Researcher: A tryptophan on a helix stands out at this site, partway along an Activator of Hsp90 ATPase homologue 1/2-like C-terminal domain-containing protein from unclassified Planctomycetota.

The target sequence is: MTRSTGSQKMSNQDPETVARYEFEVPMEGSAEAVWAALTESTNAWWLADFRILGADSTVTFDAVPGGLLAERGKGGAGLVWYTVQMIVPGRSLHLVGHIAPSWGGPTLTMLQLVIDARGGSTVLRVSDALIGVCTDKQVGFLESGWKQLFTEGLAKYVAAAL

The 69-residue starting minibinder is: ELPYDPNIEISPIYLGYFHTGFKIYRKYKESGGDEETRKAFEEVLDELDPYERIMFNSFIKRKEKELNQ

A model of the two together, with the target as the first chain:
């Protein structure tokens, strides 16, 4: 009497993923205007639908090494969206974020934002690298979310300031 | 018709998808449930597992409360 098995079973482990995505967002403003909006006007362009704690929360960005991109709500509720790992003022940010297990992680996200001036126009280049537990669907949702937030939020804010 | 849990946390991963999904949901509701918008809304739901649908319903209810203020 013989048995064969065609699959290996994983007990207490989730599959690990290393994933990357990148995209560009055209900006109708100077690199200086984009940088100022990105770092100094965060609460103004951060769309209501992208506020975890509700439309009346406050999103702040302390744009220094170790500073927080954070959201604060009523009753002391709060979360950290990202921590600044590296900043080159006026040009680039390296941000590190964590996706909790209850959010679909544990996953580390390493988001890079670069402002690229191109002969009278400005582009925000967005790169993300993820490591940990995350499905292809969830990676796509995250990419789509940032693209929407930067396009409908930041880019519109910068354009309206002209 | 969607299950609801008032204590569920909404994951940041889904906010973009829910933002788009809510626009489709509103078109469906505003149309009075016509076939085209109903099918579009069903396609939004088809991408979500049961837990994700509970999160989405929480997002919808929060948005509706905000709009009714």
């Amino acid at each position: 009497m013989t048995r064969s098995t065609g699959s290996q079973k994983m007990s207490n482990q989730d599959p690990e993923t290393v994933a990357r995505y990148e995209f560009e967002v055209p900006m109708e403003g100077s690199a200086e205007a984009v940088w100022a909006a990105l770092t100094e006007s965060t609460n103004a362009w951060w769309l209501a639908d992208f506020r975890i704690l509700g439309a009346d929360s406050t999103v702040t960005f302390d744009a220094v090494p170790g500073g927080l991109l954070a959201e604060r709500g009523k009753g002391g509720a709060g979360l950290v969206w990202y921590t600044v790992q590296m900043i080159v003022p006026g040009r680039s940010l390296h941000l590190v974020g964590h996706i909790a297990p209850s959010w679909g992680g544990p996953t580390l996200t390493m988001l890079q934002l670069v402002i690229d001036a191109r002969g009278g126009s400005t582009v925000l280049r967005v790169s993300d690298a993820l490591i940990g537990v995350c499905t292809d669907k969830q990676v796509g949702f995250l990419e789509s979310g940032w693209k929407q937030l930067f396009t409908e939020g930041l880019a519109k804010y910068v354009a309206a300031a002209l | 018709e969607l299950p609801y849990d008032p204590n569920i946390e909404i994951s940041p991963i889904y906010l973009g998808y829910f933002h788009t999904g809510f626009k489709i949901y509103r078109k469906y509701k505003e149309s009075g449930g016509d076939e085209e918008t109903r099918k579009a809304f069903e396609e939004v739901l088809d991408e979500l597992d049961p837990y994700e649908r509970i999160m989405f319903n929480s997002f919808i209810k929060r948005k509706e409360k905000e709009l009714n203020q």

How do they meet?

Modeller: The binder's first helix and the loop before it lie against the target's Trp103, Trp81, Ile52, Phe50 and Phe141. Its second helix reaches target Lys137, and its third meets the target loop around Asp49 to Ala55. All structures and binding effects here are computed estimates, untested by experiment.

Researcher: The first step is Asp49Thr+Lys63Pro in the binder. Gain, loss or neutral?

Modeller: A large predicted loss, with no reliable docked position. Binder Asp49 only grazes target Lys137, whereas Lys63 forms a salt bridge with the target's own Asp49. Proline removes that charge and probably disrupts the third helix, though the threonine may also contribute.

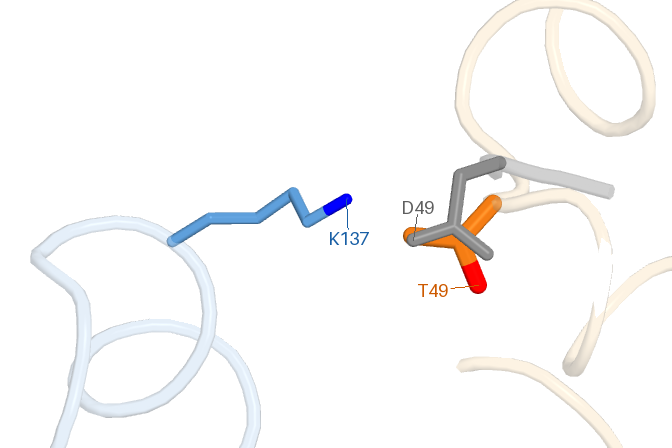
Asp49Thr near target Lys137, laid onto the earlier pose, with the old side chain gray, the new orange and target residues blue. In every panel, a dashed line is a polar contact in that particular model; a bond that most other predictions lack is treated as absent in the text.

Researcher: Does Ser11Val+His19Tyr hurt binding?

Modeller: Yes, badly, in the prediction, and the placement becomes uncertain. Binder Ser11 hydrogen-bonds to the backbone of target Trp103, which valine's side chain cannot do. Binder His19 hydrogen-bonds to target Asp49 and Glu152, where tyrosine may be too bulky.

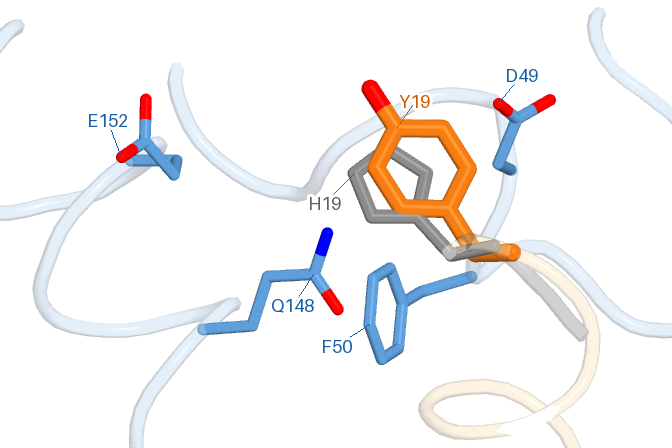
His19Tyr with target Asp49, Phe50, Gln148 and Glu152.

Researcher: Does His19Ile+Glu66Val hold onto the target as well as before?

Modeller: No, it is predicted to hold less well. Isoleucine still rests against target Asp49 and Phe50 but offers the acidic residues no hydrogen bond, and binder Lys23 loses its salt bridge to target Glu152. Valine also gives up Glu66's bond to the target's Ala55 backbone.

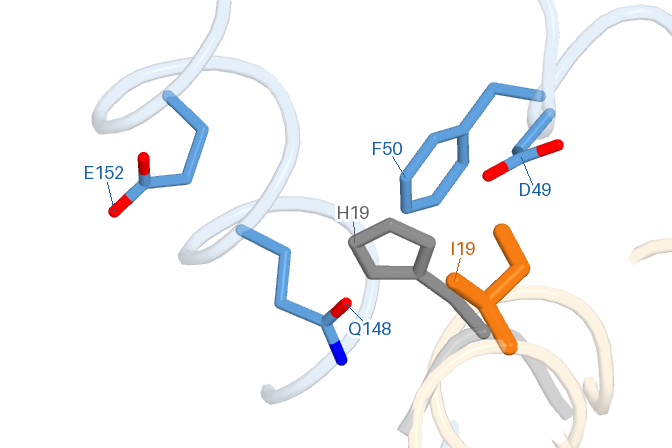
His19Ile with target Asp49, Phe50, Gln148 and Glu152.

Researcher: How would you label Ile10Phe+Tyr14Val?

Modeller: A predicted loss. Binder position 10, in the loop, merely brushes the target with either residue. Valine at 14 keeps contact with target Phe141 but lacks tyrosine's hydrogen bond to Gln138, a plausible cost. Binder Glu9 also loses its bond to target Trp103.

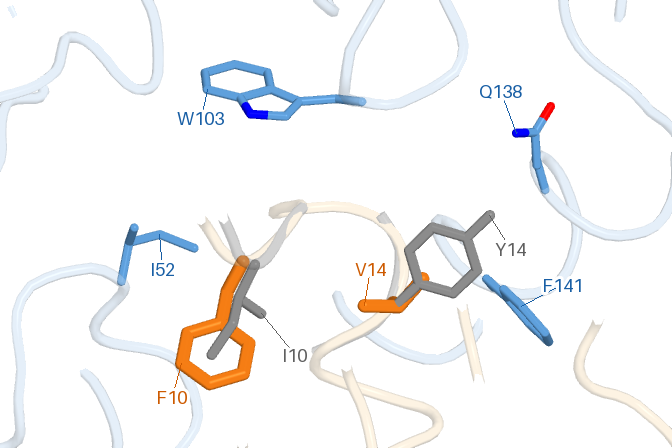
Ile10Phe+Tyr14Val with target Ile52, Trp103, Gln138 and Phe141.

Researcher: Is Ile10Leu+Tyr14Pro harmful?

Modeller: Yes, modelled binding weakens. Leucine stays peripheral, while proline touches target Phe141 but again cannot bond to Gln138. Binder Glu9 and Ser11 lose their bonds to target Trp103, and binder Leu15 leaves target Trp81, suggesting that the start of the helix shifts.

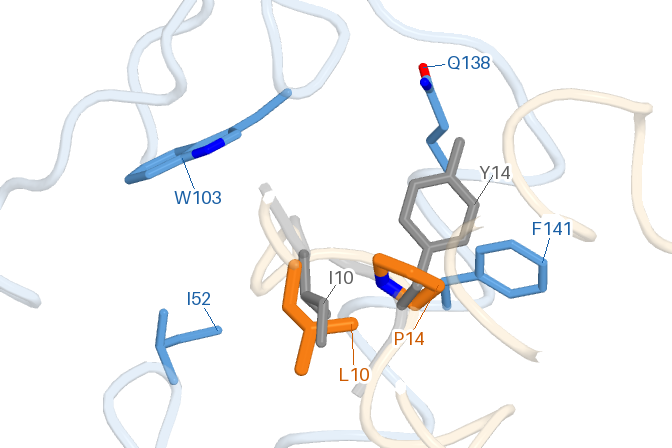
Ile10Leu+Tyr14Pro with target Ile52, Trp103, Gln138 and Phe141.

Researcher: Does Leu15Met+His19Met keep its grip?

Modeller: No, the predicted grip is much weaker. Binder Leu15 nestles among target Phe50, Ile52 and Trp81, and methionine misses Trp81. Met19 only leans on target Asp49, without histidine's hydrogen bonds, and binder Lys23 again parts from Glu152. Hydrophobic and polar contacts suffer together, so either substitution could be responsible.

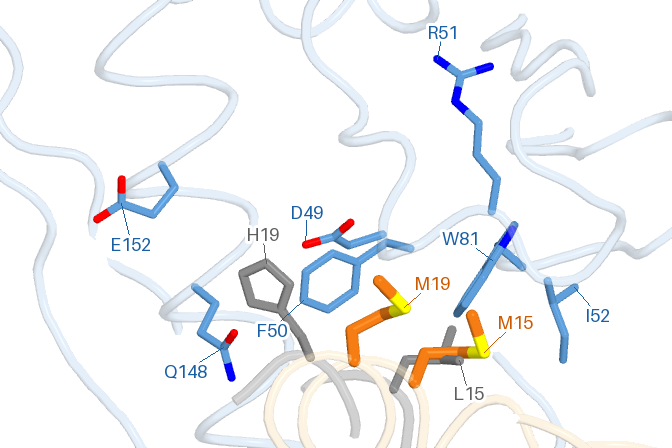
Leu15Met+His19Met with target Asp49, Phe50, Ile52, Trp81 and Glu152.

Researcher: Where does Phe59Met+Arg62Pro fall: gain, loss or neutral?

Modeller: A large predicted loss, without a trustworthy binding position. In the running best, Phe59 covers target Asp49 and Arg62 hydrogen-bonds to the target backbone at Arg51 and Ile52. Proline cannot supply those bonds and likely distorts the third helix.

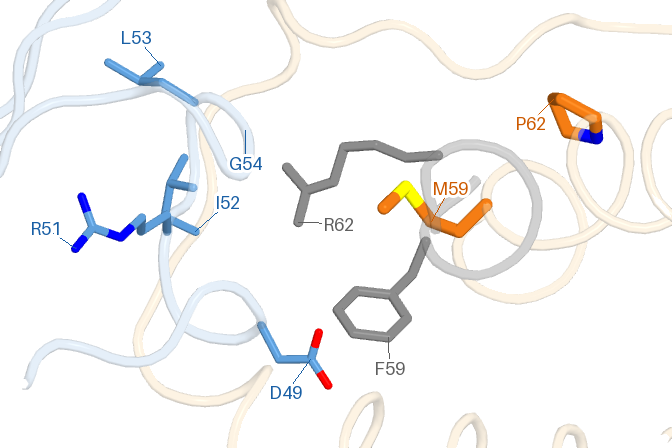
Phe59Met+Arg62Pro laid onto the earlier pose, with target Asp49, Arg51, Ile52 and Gly54.

Researcher: Does Tyr51Phe+Glu66Asp impair binding?

Modeller: Yes, by prediction it does. Binder position 51 has no lasting target contact either way. Aspartate keeps Glu66's charge but seems too short to bond to the backbone of target Ala55. Binder Arg62 also lets go of target Arg51 and Gly54.

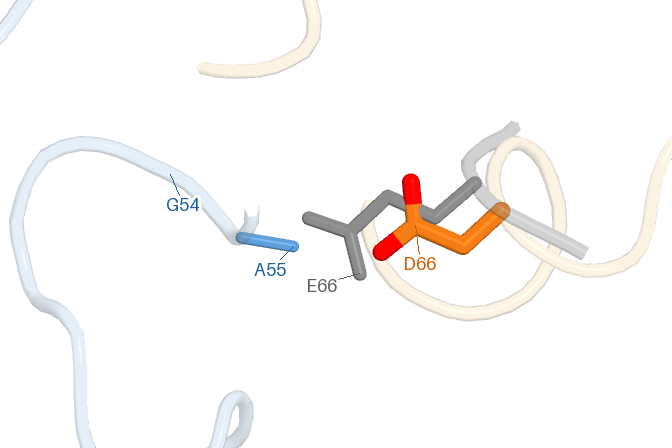
Glu66Asp with target Gly54 and Ala55.

Researcher: Does Tyr17Ile+Glu47Lys hold on as well as the running best?

Modeller: Yes, and it is predicted to hold better, so both substitutions carry forward. Isoleucine sits against target Phe141, as tyrosine does. Binder position 47, in the second helix, bonds to target Lys137 through its backbone, which survives the charge reversal. The contacts do not explain the gain.

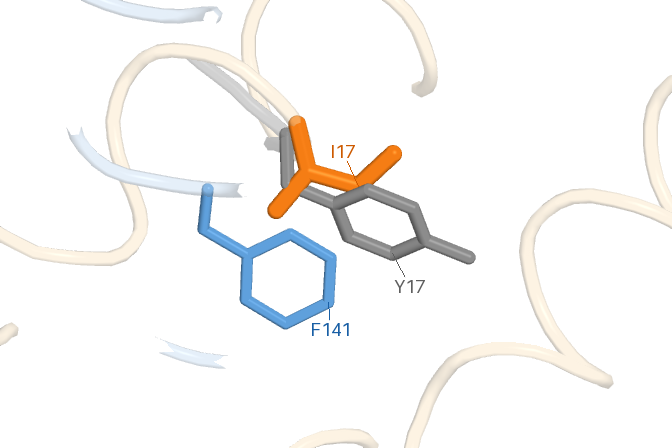
Tyr17Ile with target Phe141.

Researcher: What label does Ser11Phe+Ile13Trp get?

Modeller: A large predicted loss. Binder Ile13 touches target Ile99 and Gln138, and tryptophan reaches further, to Thr107, Leu130, Cys134, Leu142 and the Trp103 backbone. But Phe11 abandons target Trp103 for Ile52 and Trp81, and binder Glu9 loses its Trp103 bond. The added bulk may displace the loop.

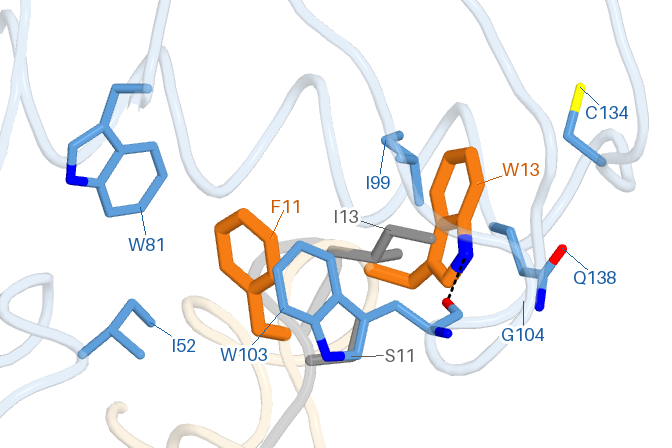
Ser11Phe+Ile13Trp with target Ile52, Trp81, Ile99, Trp103, Cys134 and Gln138.

Researcher: Does His19Trp+Lys47Asp damage binding?

Modeller: Yes, the computed damage is large. Tryptophan still bonds to target Asp49 and spreads onto Leu47 and Gln148, but loses the Glu152 hydrogen bond and Phe50 contact. Binder Phe59 and Arg62 lose their hold on the target loop, perhaps through crowding. Asp47 keeps the backbone bond to target Lys137, though its charge could matter.

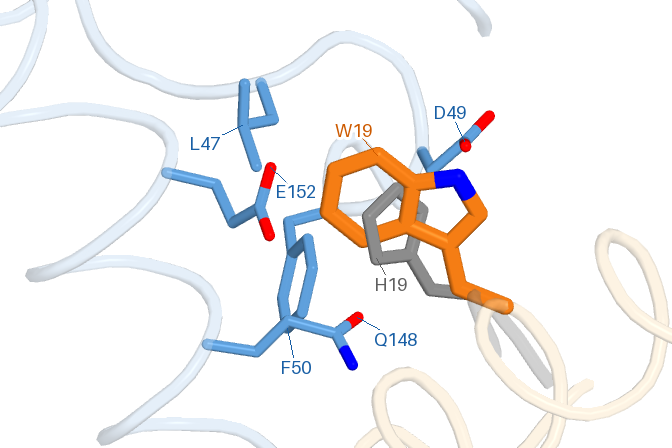
His19Trp with target Leu47, Asp49, Phe50, Gln148 and Glu152.

Researcher: Does His19Ser+Phe59Trp hold as firmly?

Modeller: Yes, about as firmly in the model, so the running best stays. Serine gives up target Glu152 and Phe50 but hydrogen-bonds to Asp49 and Gln148, and Trp59 covers target Asp49 as phenylalanine does. A small polar residue appears workable at 19, at least in this pairing.

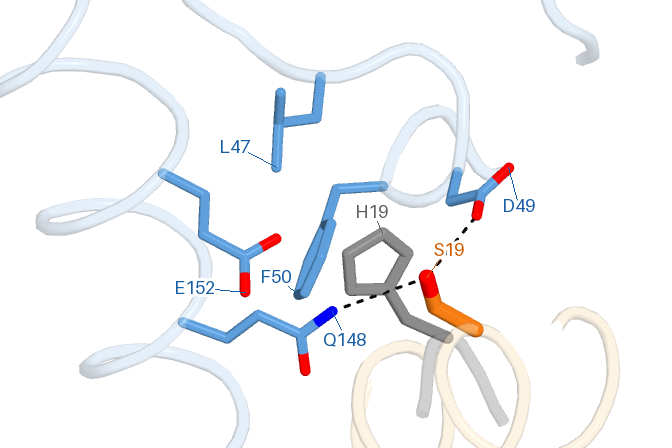
His19Ser with target Asp49, Phe50, Gln148 and Glu152.

Researcher: Is Ile10Val+Glu66Gln a gain, a loss or neutral?

Modeller: A predicted loss. Valine only skims target Ile52, like isoleucine. Glutamine has glutamate's length without its charge, yet loses the bond to target Ala55, and binder Arg62 loses its bonds to the target backbone. Reach alone seems insufficient at 66.

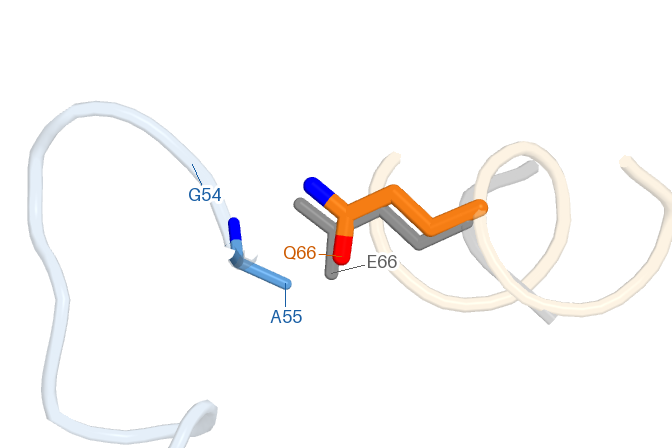
Glu66Gln with target Gly54 and Ala55.

Researcher: Does Ile13Gln+Asp49Ile hurt?

Modeller: Yes, severely by prediction, leaving no dependable docked arrangement. Glutamine puts a polar amide where isoleucine meets hydrophobic target Ile99. Binder Asp49 hardly contacts the target but might stabilize its own loop. Both steps replacing it lose the pose, though neither isolates it.

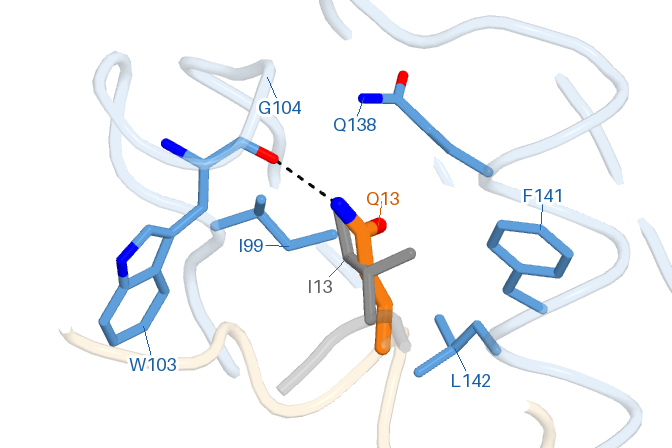
Ile13Gln with target Ile99, Trp103, Gln138, Phe141 and Leu142.

Researcher: Does Ile13Tyr+His19Arg hold on equally well?

Modeller: Yes, about equally in the prediction, and the running best stays. Tyrosine retains target Ile99 and Gln138, adds Gly104 and Leu142, and hydrogen-bonds to Thr107. Arginine forms salt bridges with target Asp49 and Glu152 and bonds to Gln148. Binder Arg62 loses its bonds to the target backbone, possibly offsetting those additions.

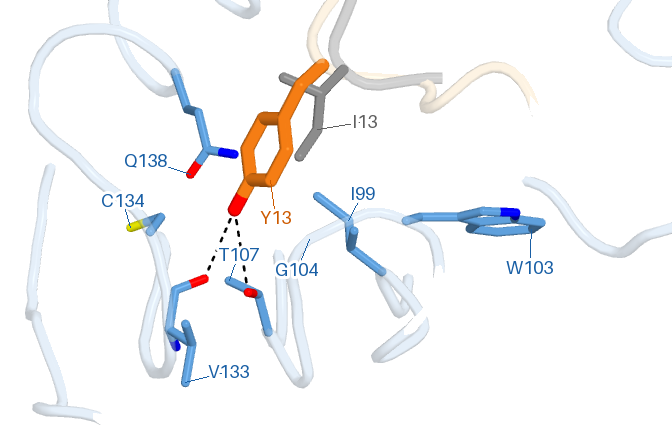
Ile13Tyr with target Ile99, Gly104, Thr107 and Gln138.

Researcher: How do you label Ile17Tyr+Lys47Pro?

Modeller: A predicted loss. The contacts with target Phe141 and Lys137 persist, so they do not account for it. The result fits a preference for isoleucine at 17, but proline could equally strain the second helix.

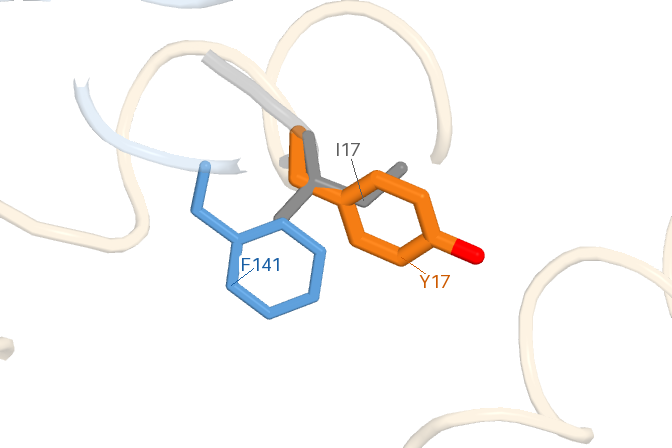
Ile17Tyr with target Phe141.

Researcher: Does Lys63Arg+Glu64Leu hurt binding?

Modeller: No, it is predicted to help, and both substitutions are kept. Arginine preserves the salt bridge to target Asp49, and its broader end also lies against Ala48. Binder Glu66 gains contact with target Gly54. Leu64, like the glutamate it replaces, makes no persistent target contact but could stabilize the helix, so the credit cannot be divided.

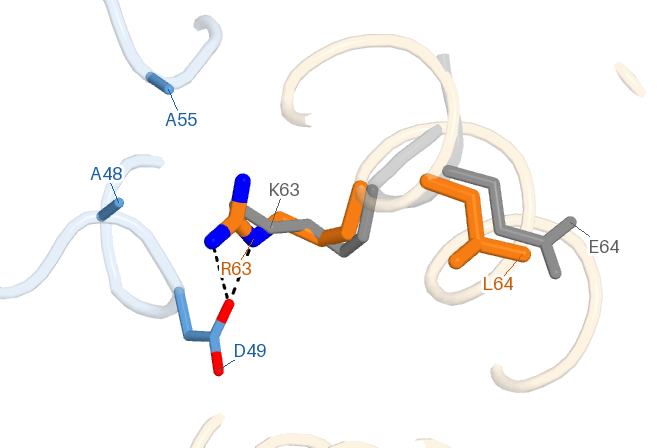
Lys63Arg+Glu64Leu with target Ala48, Asp49 and Ala55.

Researcher: Which design is best overall?

Modeller: The one carrying Tyr17Ile+Glu47Lys+Lys63Arg+Glu64Leu. It has a confidently modelled interface and is predicted to bind far better than the start.

Its sequence is: ELPYDPNIEISPIYLGIFHTGFKIYRKYKESGGDEETRKAFEEVLDKLDPYERIMFNSFIKRRLKELNQ

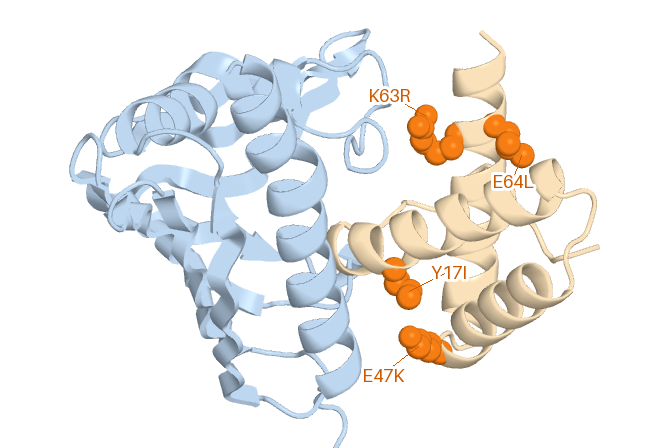
The final complex, target pale blue and binder pale orange, with side chains that differ from the start as orange spheres.

Researcher: What does this target want from a binder?

Modeller: Substitutions come in pairs, so each preference is an inference. The predictions favor hydrophobic binder residues Pro12, Ile13, Leu15 and Ile17 along the target's Trp103, Trp81, Ile99, Phe50, Ile52 and Phe141, with tyrosine also tolerated at 13. Around them, they favor hydrogen bonds from binder Glu9 and Ser11 to target Trp103, and from Tyr14 to Gln138.

Facing target Asp49 and Glu152, position 19 suits a polar residue such as histidine, serine or arginine, with binder Lys23 alongside. In the third helix, they favor an aromatic at 59, arginine at 62, a positive charge at 63 for target Asp49, and glutamate at 66 for the Ala55 backbone.

They disfavor prolines introduced into the helices, nonpolar replacements at 11 and 14, and greasy or large aromatic side chains at 19, and they suggest leaving binder Asp49 in place. Extra contact area is not favored when it displaces existing hydrogen bonds.